A tryptophan that the binder can cover is the landmark of this target site, with greasy strands running away from it on both sides. The target is SsgA, a Streptomyces protein involved in sporulation and cell division. The binder is a small designed protein whose first two strands and two long helices face the site. Every structure and effect below comes from a prediction model, not a measurement, and real binding may differ.

Target sequence: MGRGDQATVRVDTVAALDVSDAWVALVAVDLVYRSRDPLAVEMVLRAPGEEGISWTFAWEVLAQGQVEPTGEGDVRVRPSWGSTGIRCVEVALGPFPTVCVRLPEQDVVSFVNALRARVHGDLRQVAEALDCELAVIMADA

Starting binder sequence: PSLHFWALLPNEEDPDEVELDSIEVEGEDEDGRRRRRRRRAKVPADTSYREIYENYEDFEDEEVEEDEELDEVVDLFIAAMSFLLANSR

Predicted starting complex, target first:
Amino acid sequence: MGRGDQATVRVDTVAALDVSDAWVALVAVDLVYRSRDPLAVEMVLRAPGEEGISWTFAWEVLAQGQVEPTGEGDVRVRPSWGSTGIRCVEVALGPFPTVCVRLPEQDVVSFVNALRARVHGDLRQVAEALDCELAVIMADA
Amino acid sequence: PSLHFWALLPNEEDPDEVELDSIEVEGEDEDGRRRRRRRRAKVPADTSYREIYENYEDFEDEEVEEDEELDEVVDLFIAAMSFLLANSR
Repeated sequence: MGRGDQATVRVDTVAALDVSDAWVALVAVDLVYRSRDPLAVEMVLRAPGEEGISWTFAWEVLAQGQVEPTGEGDVRVRPSWGSTGIRCVEVALGPFPTVCVRLPEQDVVSFVNALRARVHGDLRQVAEALDCELAVIMADA
Repeated sequence: PSLHFWALLPNEEDPDEVELDSIEVEGEDEDGRRRRRRRRAKVPADTSYREIYENYEDFEDEEVEEDEELDEVVDLFIAAMSFLLANSR
């Protein structure tokens, strides 16, 4: 991680991790998007006093999953509710049996809206950088 | 650092409130014993996870007798976090 490896969009939230039928653990969660990796988002889960656990998946899984069940590999996202009727986005992680984490809906919506405004421009910028590398290679030929 | 777990239960007497049943498990004290606290508080139904996470010590609450099943909740949490780490990418 160098000085230029910064998040382009970051939303910090607190999520409910299901422990049993009745009990949850509240964990800190960071949602991170970086322009250098414009198709992916990172979700970092932290228990108090511990290093974060990072899960990376396609941004569209989160963007589509906030409104209808969407899955890719070991990440499945769907709209849900917390135990008190608060609207949440449920993220099921891993192969069966999965671990389910519920994020407050408004934090996911804010994150997705912010990265949606950037994704196409960031993709174009990556494509232009590749074209420049190819041009240099072809000039050496 | 302390581990905290919550059960959020509807309050049938006041639908604008929920009961926050919580378990705090501290690390070992000077005698090598784990300290546990079980508390119950009433909070507004729209209380956010962040507010609970950051402010749980400020809620007016009452201490409740401990359940013997608290060790299972801790073990399940540790297993869940280990699972997430082992399968992360």

The tryptophan is target W23. All mutations are in the binder, and each round is compared with the best design so far.

### Round 1: strand 1 and helix 2

Q: L9 lies on the binder's first strand and L85 near the end of its second long helix. What does L9R+L85G do to the starting design?

A: The pair is predicted to be beneficial, and it becomes the best design so far. L9 has no steady partner on the target, whereas R9 packs against target W23. L85 rests on target I53, and G85, with no side chain, almost loses that contact. Arginine's longer reach toward the tryptophan may be what helps, though the two changes are not separated. The backbone pairing of strand 1 also shifts, with W6 now bonded to target L26 and L8 to target V24.

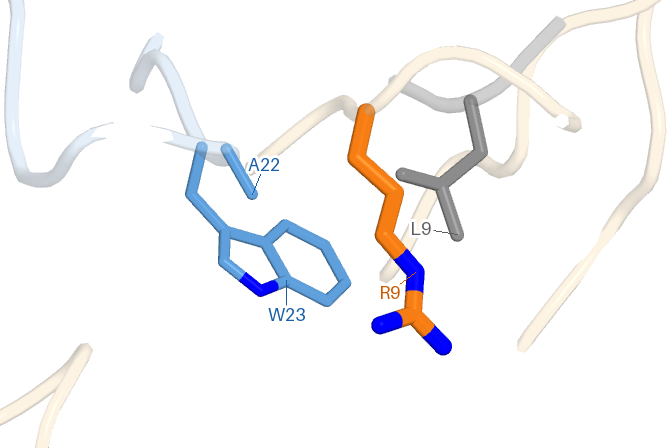
Close-up of L9R near target A22 and W23, with the old side chain gray, the new one orange, the target's residues blue, and the old binder laid onto the new pose. These views use one predicted model apiece and draw its polar contacts as dashes; the discussion ignores those that don't recur across predictions.

### Round 2: strand 1 and helix 1

Q: W6 is on strand 1, while R50 and Y53 are on the first long helix. How does W6M+R50K+Y53F compare?

A: It is predicted to be neutral, so the best design so far stays. M6 keeps the backbone pairing and packing with target L26 but gives up W6's contact with target P48. K50 loses R50's hydrogen bond to the backbone of target D12 and packs on target V14 instead. F53 still covers target V14, L26 and P48, and adds V27 and A28. Phenylalanine differs from tyrosine only by a hydroxyl, and Y53 makes no hydrogen bond here that would be missed.

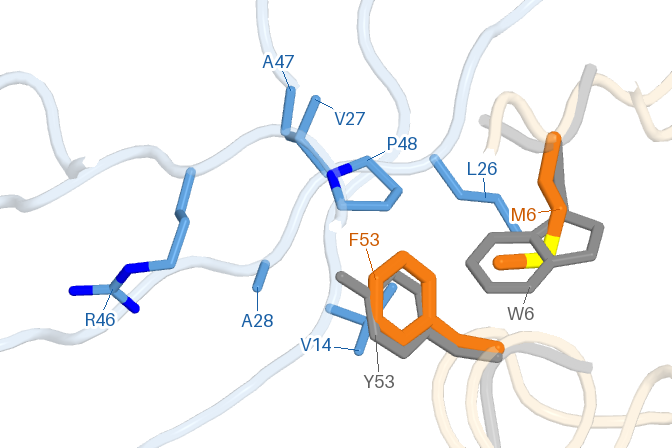
Close-up of Y53F and W6M with target V14, L26, V27, A28, R46, A47 and P48.

### Round 3: three contact positions

Q: F5 is on strand 1, Y49 on helix 1 and E69 early in helix 2. What happens with F5L+Y49S+E69S?

A: This version is expected to be a much weaker binder and is dropped. Y49 packs across target V14, A15, A16 and L26; S49 keeps only V14, plus a hydrogen bond to its backbone. L5 loses F5's packing on target A25, and S69 loses both the hydrogen bond and the packing that E69 has with target W23. Serine is probably too small to cover the surface that tyrosine covers, but the three losses come together and cannot be ranked.

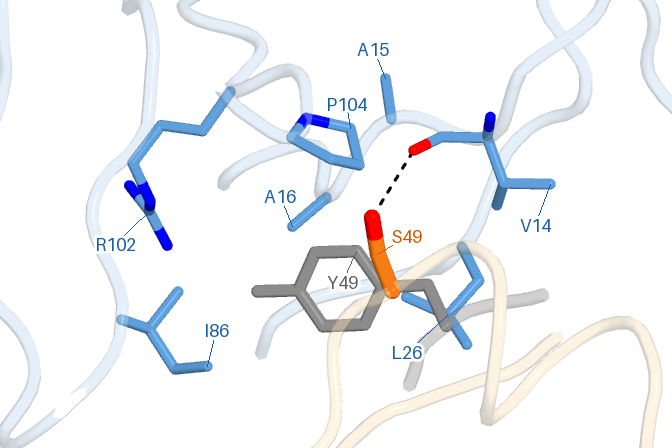
Close-up of Y49S with target V14, A15, A16, L26, I86, R102 and P104.

### Round 4: strand 1 and helix 2

Q: H4 is on strand 1, and V73 and L84 are on helix 2. Does H4V+V73Y+L84Y help?

A: No: the trio is predicted to be strongly deleterious, and the best design so far is kept. Yet Y84 still packs on target I53, W55, L93 and V99, as L84 does. It trades L84's backbone hydrogen bond to target W55 for side-chain bonds to the backbone of target L93 and P97. Y73 even widens V73's contact with target W23 to include V19 and S20, while position 4 has little contact either way. The contacts do not explain so large a drop.

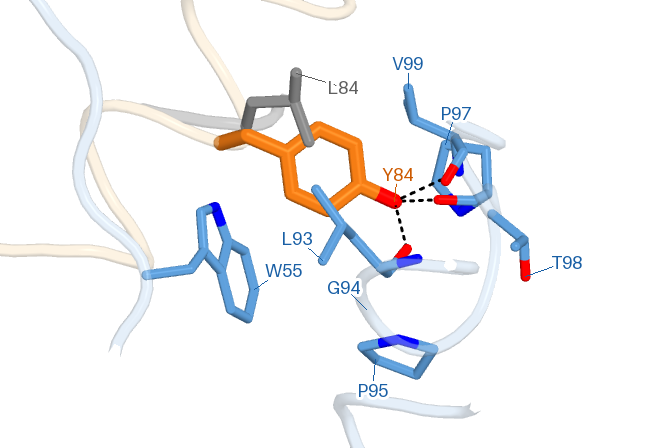
Close-up of L84Y with target W55, L93, G94, P95, P97, T98 and V99.

### Round 5: both strands and helix 1

Q: L8 is on strand 1, D21 on strand 2 and Y53 on helix 1. What is the effect of L8F+D21V+Y53A?

A: The model expects a weaker binder, so none of these is carried forward. F8 keeps L8's contacts with target V24 and L26 and adds T84. V21 packs on target W23, just as D21 does. The visible loss is at position 53, where A53 touches target V14 but no longer L26 or P48. Alanine's small size may leave that greasy patch underfilled, although no single mutation here is isolated.

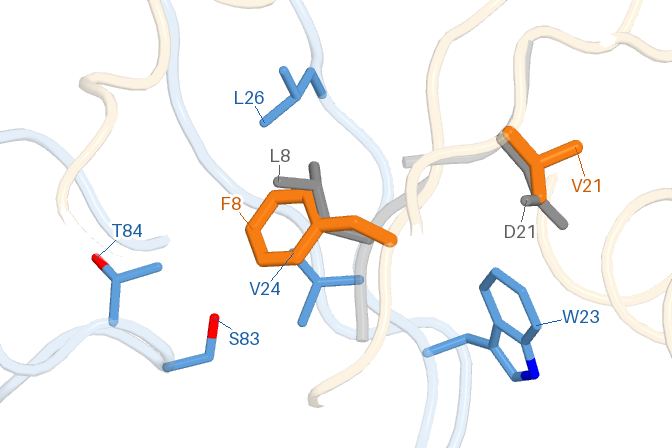
Close-up of L8F and D21V with target W23, V24, L26, S83 and T84.

### Round 6: positions 5 and 69 again

Q: F5 and E69 return with different replacements. What does F5I+E69D do?

A: Neutral is the prediction, and the best design so far is unchanged. I5 only grazes target A25, and the shorter D69 loses E69's contacts with target W23. Meanwhile Y49 gains a hydrogen bond to the backbone of target S83 and packing on I86 and P104, which may offset the losses. Isoleucine keeps position 5 greasy, and aspartate keeps the negative charge at 69.

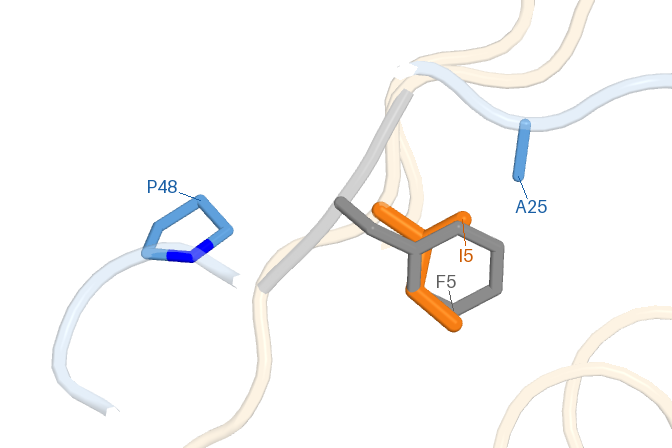
Close-up of F5I with target A25 and P48.

### Round 7: both ends of helix 2

Q: E69 sits near the start of helix 2 and L84 near its end. How does E69L+L84H fare?

A: It is predicted to be deleterious and is not kept. L84 fills a greasy pocket made by target I53, W55, L93 and V99, but H84 holds on to I53 alone and loses the backbone hydrogen bond to W55. Its neighbor F83 also lets go of target G94, P95 and T98. Histidine is more polar than leucine, which probably suits this pocket poorly. L69 loses E69's contacts with target W23 as well, so the blame may be shared.

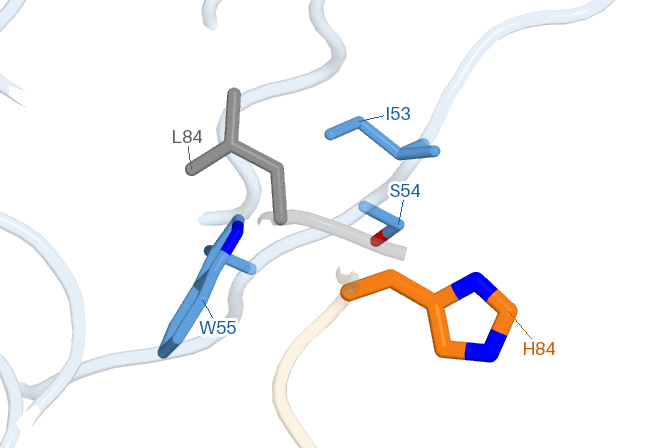
Close-up of L84H with target I53, S54 and W55, the old binder laid onto the new pose.

### Round 8: the late turns of helix 2

Q: M81 and G85 sit one turn apart on helix 2. What comes of M81F+G85L?

A: The change is expected to be neutral, and the best design so far remains. This is despite clear gains in contact: F81 packs firmly on target L17, V27, R46, A47 and I53, which M81 only brushes, and L85 restores packing on target I53. Extra greasy contact here does not translate into a predicted gain, and the contacts do not say why.

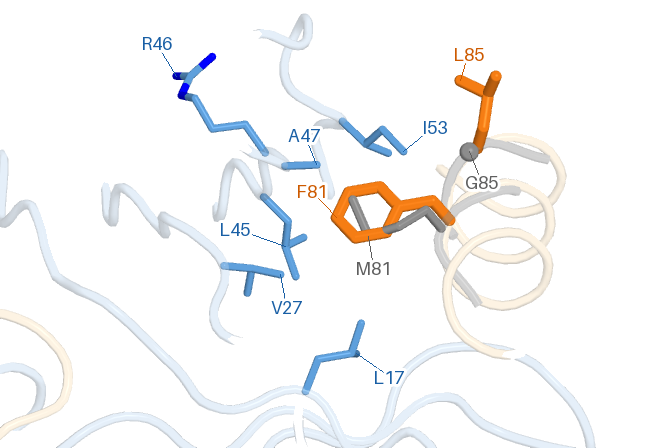
Close-up of M81F and G85L with target L17, V27, L45, R46, A47 and I53.

### Round 9: helix 1 and the tail

Q: Y53 is on helix 1, and S88 is in the loop after helix 2. Does Y53F+S88K change anything?

A: Hardly; the pair is predicted to be neutral and is not adopted. F53 again keeps Y53's contacts and adds target V27 and A28. K88 stays against target W55 and reaches I53 too. Both positions seem tolerant of these swaps, perhaps because the new side chains cover at least as much surface.

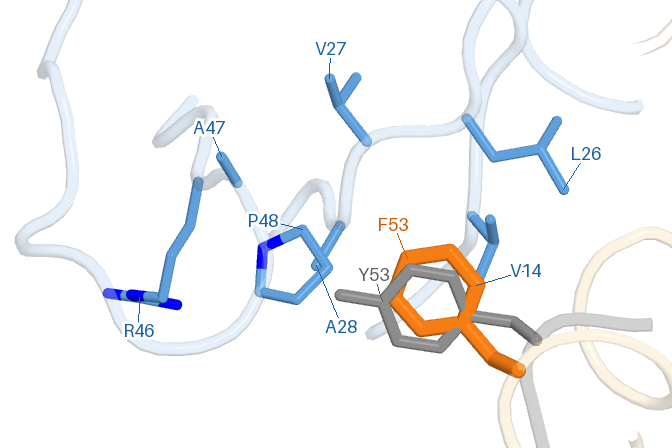
Close-up of Y53F with target V14, L26, V27, A28, R46, A47 and P48.

### Round 10: strand 3, a loop and helix 1

Q: R40 is on the third strand, A45 in the loop after it and R50 on helix 1. What does R40H+A45V+R50Y do?

A: A weaker binder is expected, so the best design so far stands. Y50 loses R50's hydrogen bond to the backbone of target D12 and merely grazes V14. V45 packs more firmly on target T84, and position 40 matters little to the contacts in either form. Losing the bond cannot be the whole story, since K50 also lacked it in a neutral round. Lysine, however, keeps the positive charge near acidic D12, and tyrosine does not, which may count.

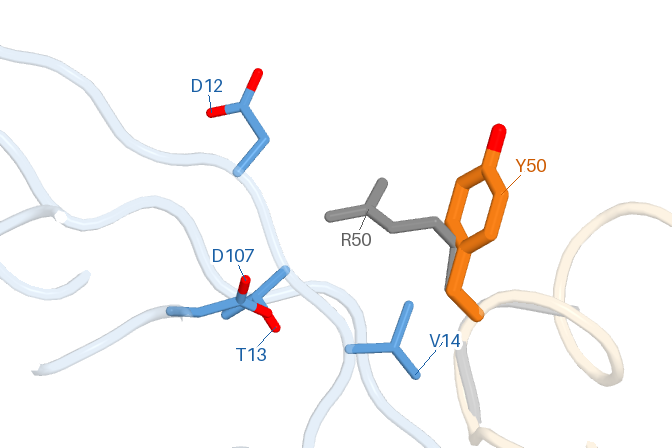
Close-up of R50Y with target D12, T13, V14 and D107.

### Round 11: two positions on strand 1

Q: F5 and L8 lie on the same strand. What is the effect of F5D+L8F?

A: It is predicted to be strongly deleterious and is rejected. D5 has no steady contact where F5 packs on target A25. F8 keeps target V24 but loses L26 and the backbone pairing, and the binder as a whole settles differently on the target. A negative charge is a poor match for a greasy surface, which probably contributes, though L8F is present too.

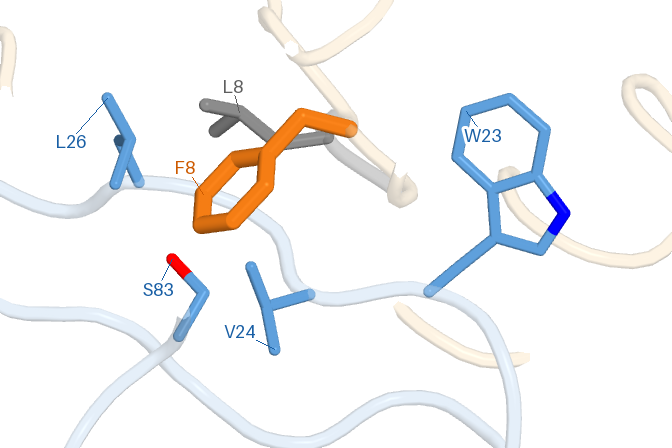
Close-up of L8F with target W23, V24, L26 and S83.

### Round 12: strand 2 and the end of helix 2

Q: V18 is on strand 2, and N87 is at the end of helix 2. How does V18Y+N87K do?

A: The prediction is neutral, and nothing is carried forward. Y18 gains a hydrogen bond to target S83, where V18 only brushes T84. K87 packs on target W55 and P95 exactly as N87 does. That preserved contact may be why lysine is tolerated at 87.

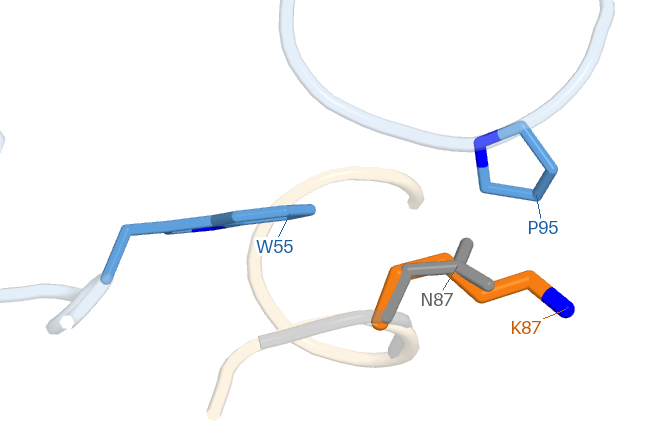
Close-up of N87K with target W55 and P95.

### Round 13: both strands and helix 2

Q: W6 is on strand 1, D21 on strand 2 and G85 on helix 2. What does W6Y+D21F+G85R do?

A: This trio is expected to be a stronger binder and becomes the best design so far. Y6 keeps the pairing and packing with target L26, without W6's contact to P48. F21 replaces a charged residue with an aromatic one against target W23. R85 packs on target I53 and hydrogen-bonds to the backbone of E51, neither of which G85 can do with a side chain. Aromatic packing at 21 and the new reach at 85 are both plausible reasons, but nothing separates them.

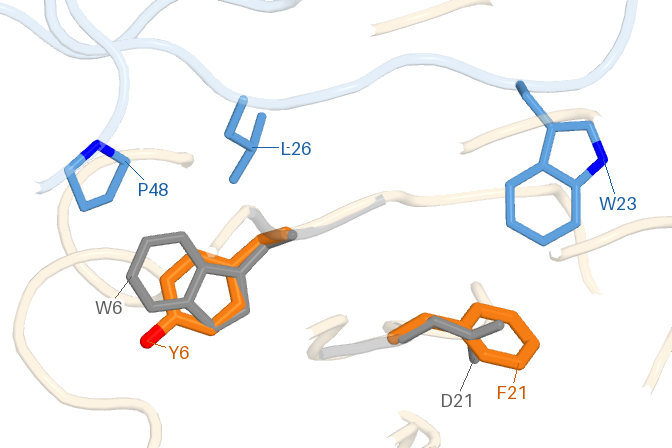
Close-up of W6Y and D21F with target W23, L26 and P48.

### Round 14: two positions on helix 2

Q: L76 is midway along helix 2, and R85 is the arginine just introduced. What happens with L76N+R85L?

A: It is predicted to be neutral, so the best design so far keeps L76 and R85. N76 still packs on target V19 and adds a hydrogen bond to its backbone. L85 packs on target I53 but lacks R85's bond to the E51 backbone. That bond may therefore be dispensable, unless N76 makes up for it.

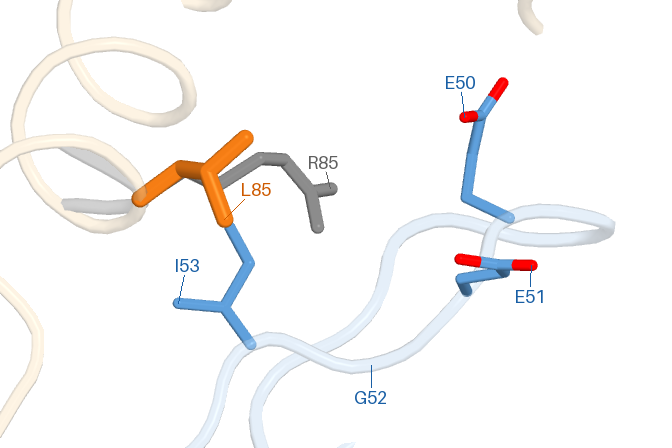
Close-up of R85L with target E50, E51, G52 and I53.

### Round 15: both strands

Q: L3 and R9 are on strand 1, and F21 is on strand 2. Does L3F+R9L+F21V improve matters?

A: It is predicted to be deleterious and is left behind. Both L9 and V21 still pack on target W23, and L9 adds A22, while F3 has only light contact, as L3 does. Valine is smaller than phenylalanine and not aromatic, so it may cover the tryptophan less well, but the contact pattern alone does not settle it.

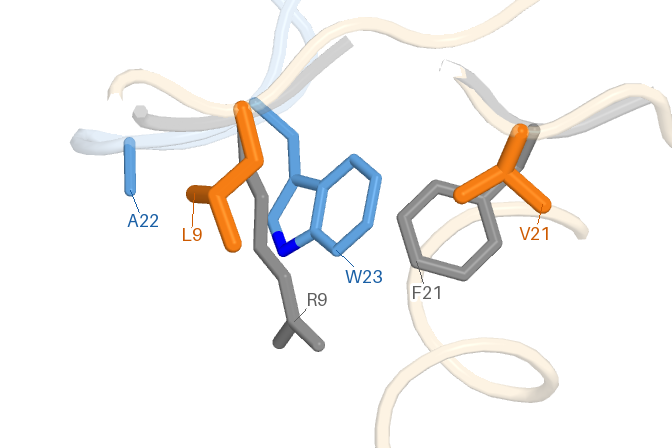
Close-up of R9L and F21V with target A22 and W23.

### Round 16: three positions on helix 2

Q: L76, F83 and R85 all face the target from helix 2. What does L76Y+F83I+R85I do?

A: A weaker binder is expected, and the best design so far is retained. I83 loses F83's packing on target G94 and P95, keeps V99 and gains P97. I85 holds target I53 but not the bond to the E51 backbone, and Y76 packs on target V19 as before. The loss of aromatic surface at 83 may matter, with the other two changes also in play.

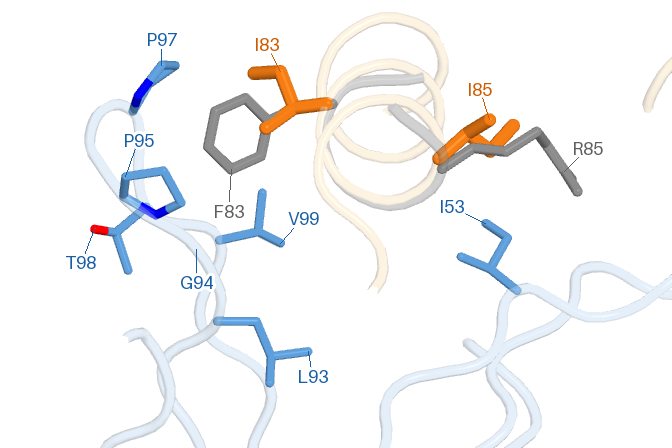
Close-up of F83I and R85I with target I53, L93, G94, P95, P97, T98 and V99.

### The overall best

The best design overall is the one from round 13. It differs from the start by W6Y+L9R+D21F+L85R and is expected to be a far stronger binder than the starting design, with a confidently predicted interface.

Final binder sequence: PSLHFYALRPNEEDPDEVELFSIEVEGEDEDGRRRRRRRRAKVPADTSYREIYENYEDFEDEEVEEDEELDEVVDLFIAAMSFLRANSR

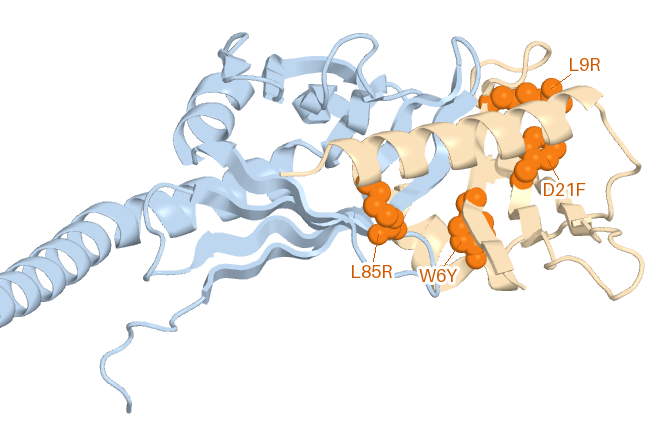
The whole final complex, target pale blue and binder pale orange, with the side chains that differ from the start as orange spheres.

### What this target wants

The predictions favor a binder that covers target W23 from both strands. At 21, phenylalanine appears in a winning set and valine in two losing ones; at 9, arginine is in a winning set, and the return to leucine is in a losing one. These mutations always had company, so the preferences are likely rather than proven.

On strand 1, position 5 should stay greasy: isoleucine is tolerated, while aspartate belongs to a strongly deleterious pair. Leucine at 8 looks safer than phenylalanine, which appears only in losing sets. Position 6 accepts methionine or tyrosine.

On helix 1, Y49 deserves a large aromatic side chain, judging by one serine test in company. Position 53 takes tyrosine or phenylalanine equally, while alanine sits in a losing set. Position 50 seems to prefer a positive charge.

On helix 2, leucine at 84 suits the greasy pocket around target W55, L93 and V99; tyrosine and histidine both come with losses. F83 is probably worth keeping. An acidic residue at 69 looks safest, since aspartate is tolerated but serine and leucine appear in losing sets. Position 85 is forgiving: arginine is in the winning set, yet leucine is tolerated. Lysine is accepted at 87 and 88.

Above all, the predictions advise against charge on the greasy strand face and small side chains where helix 1 packs. They also warn that more contact does not always mean a better design.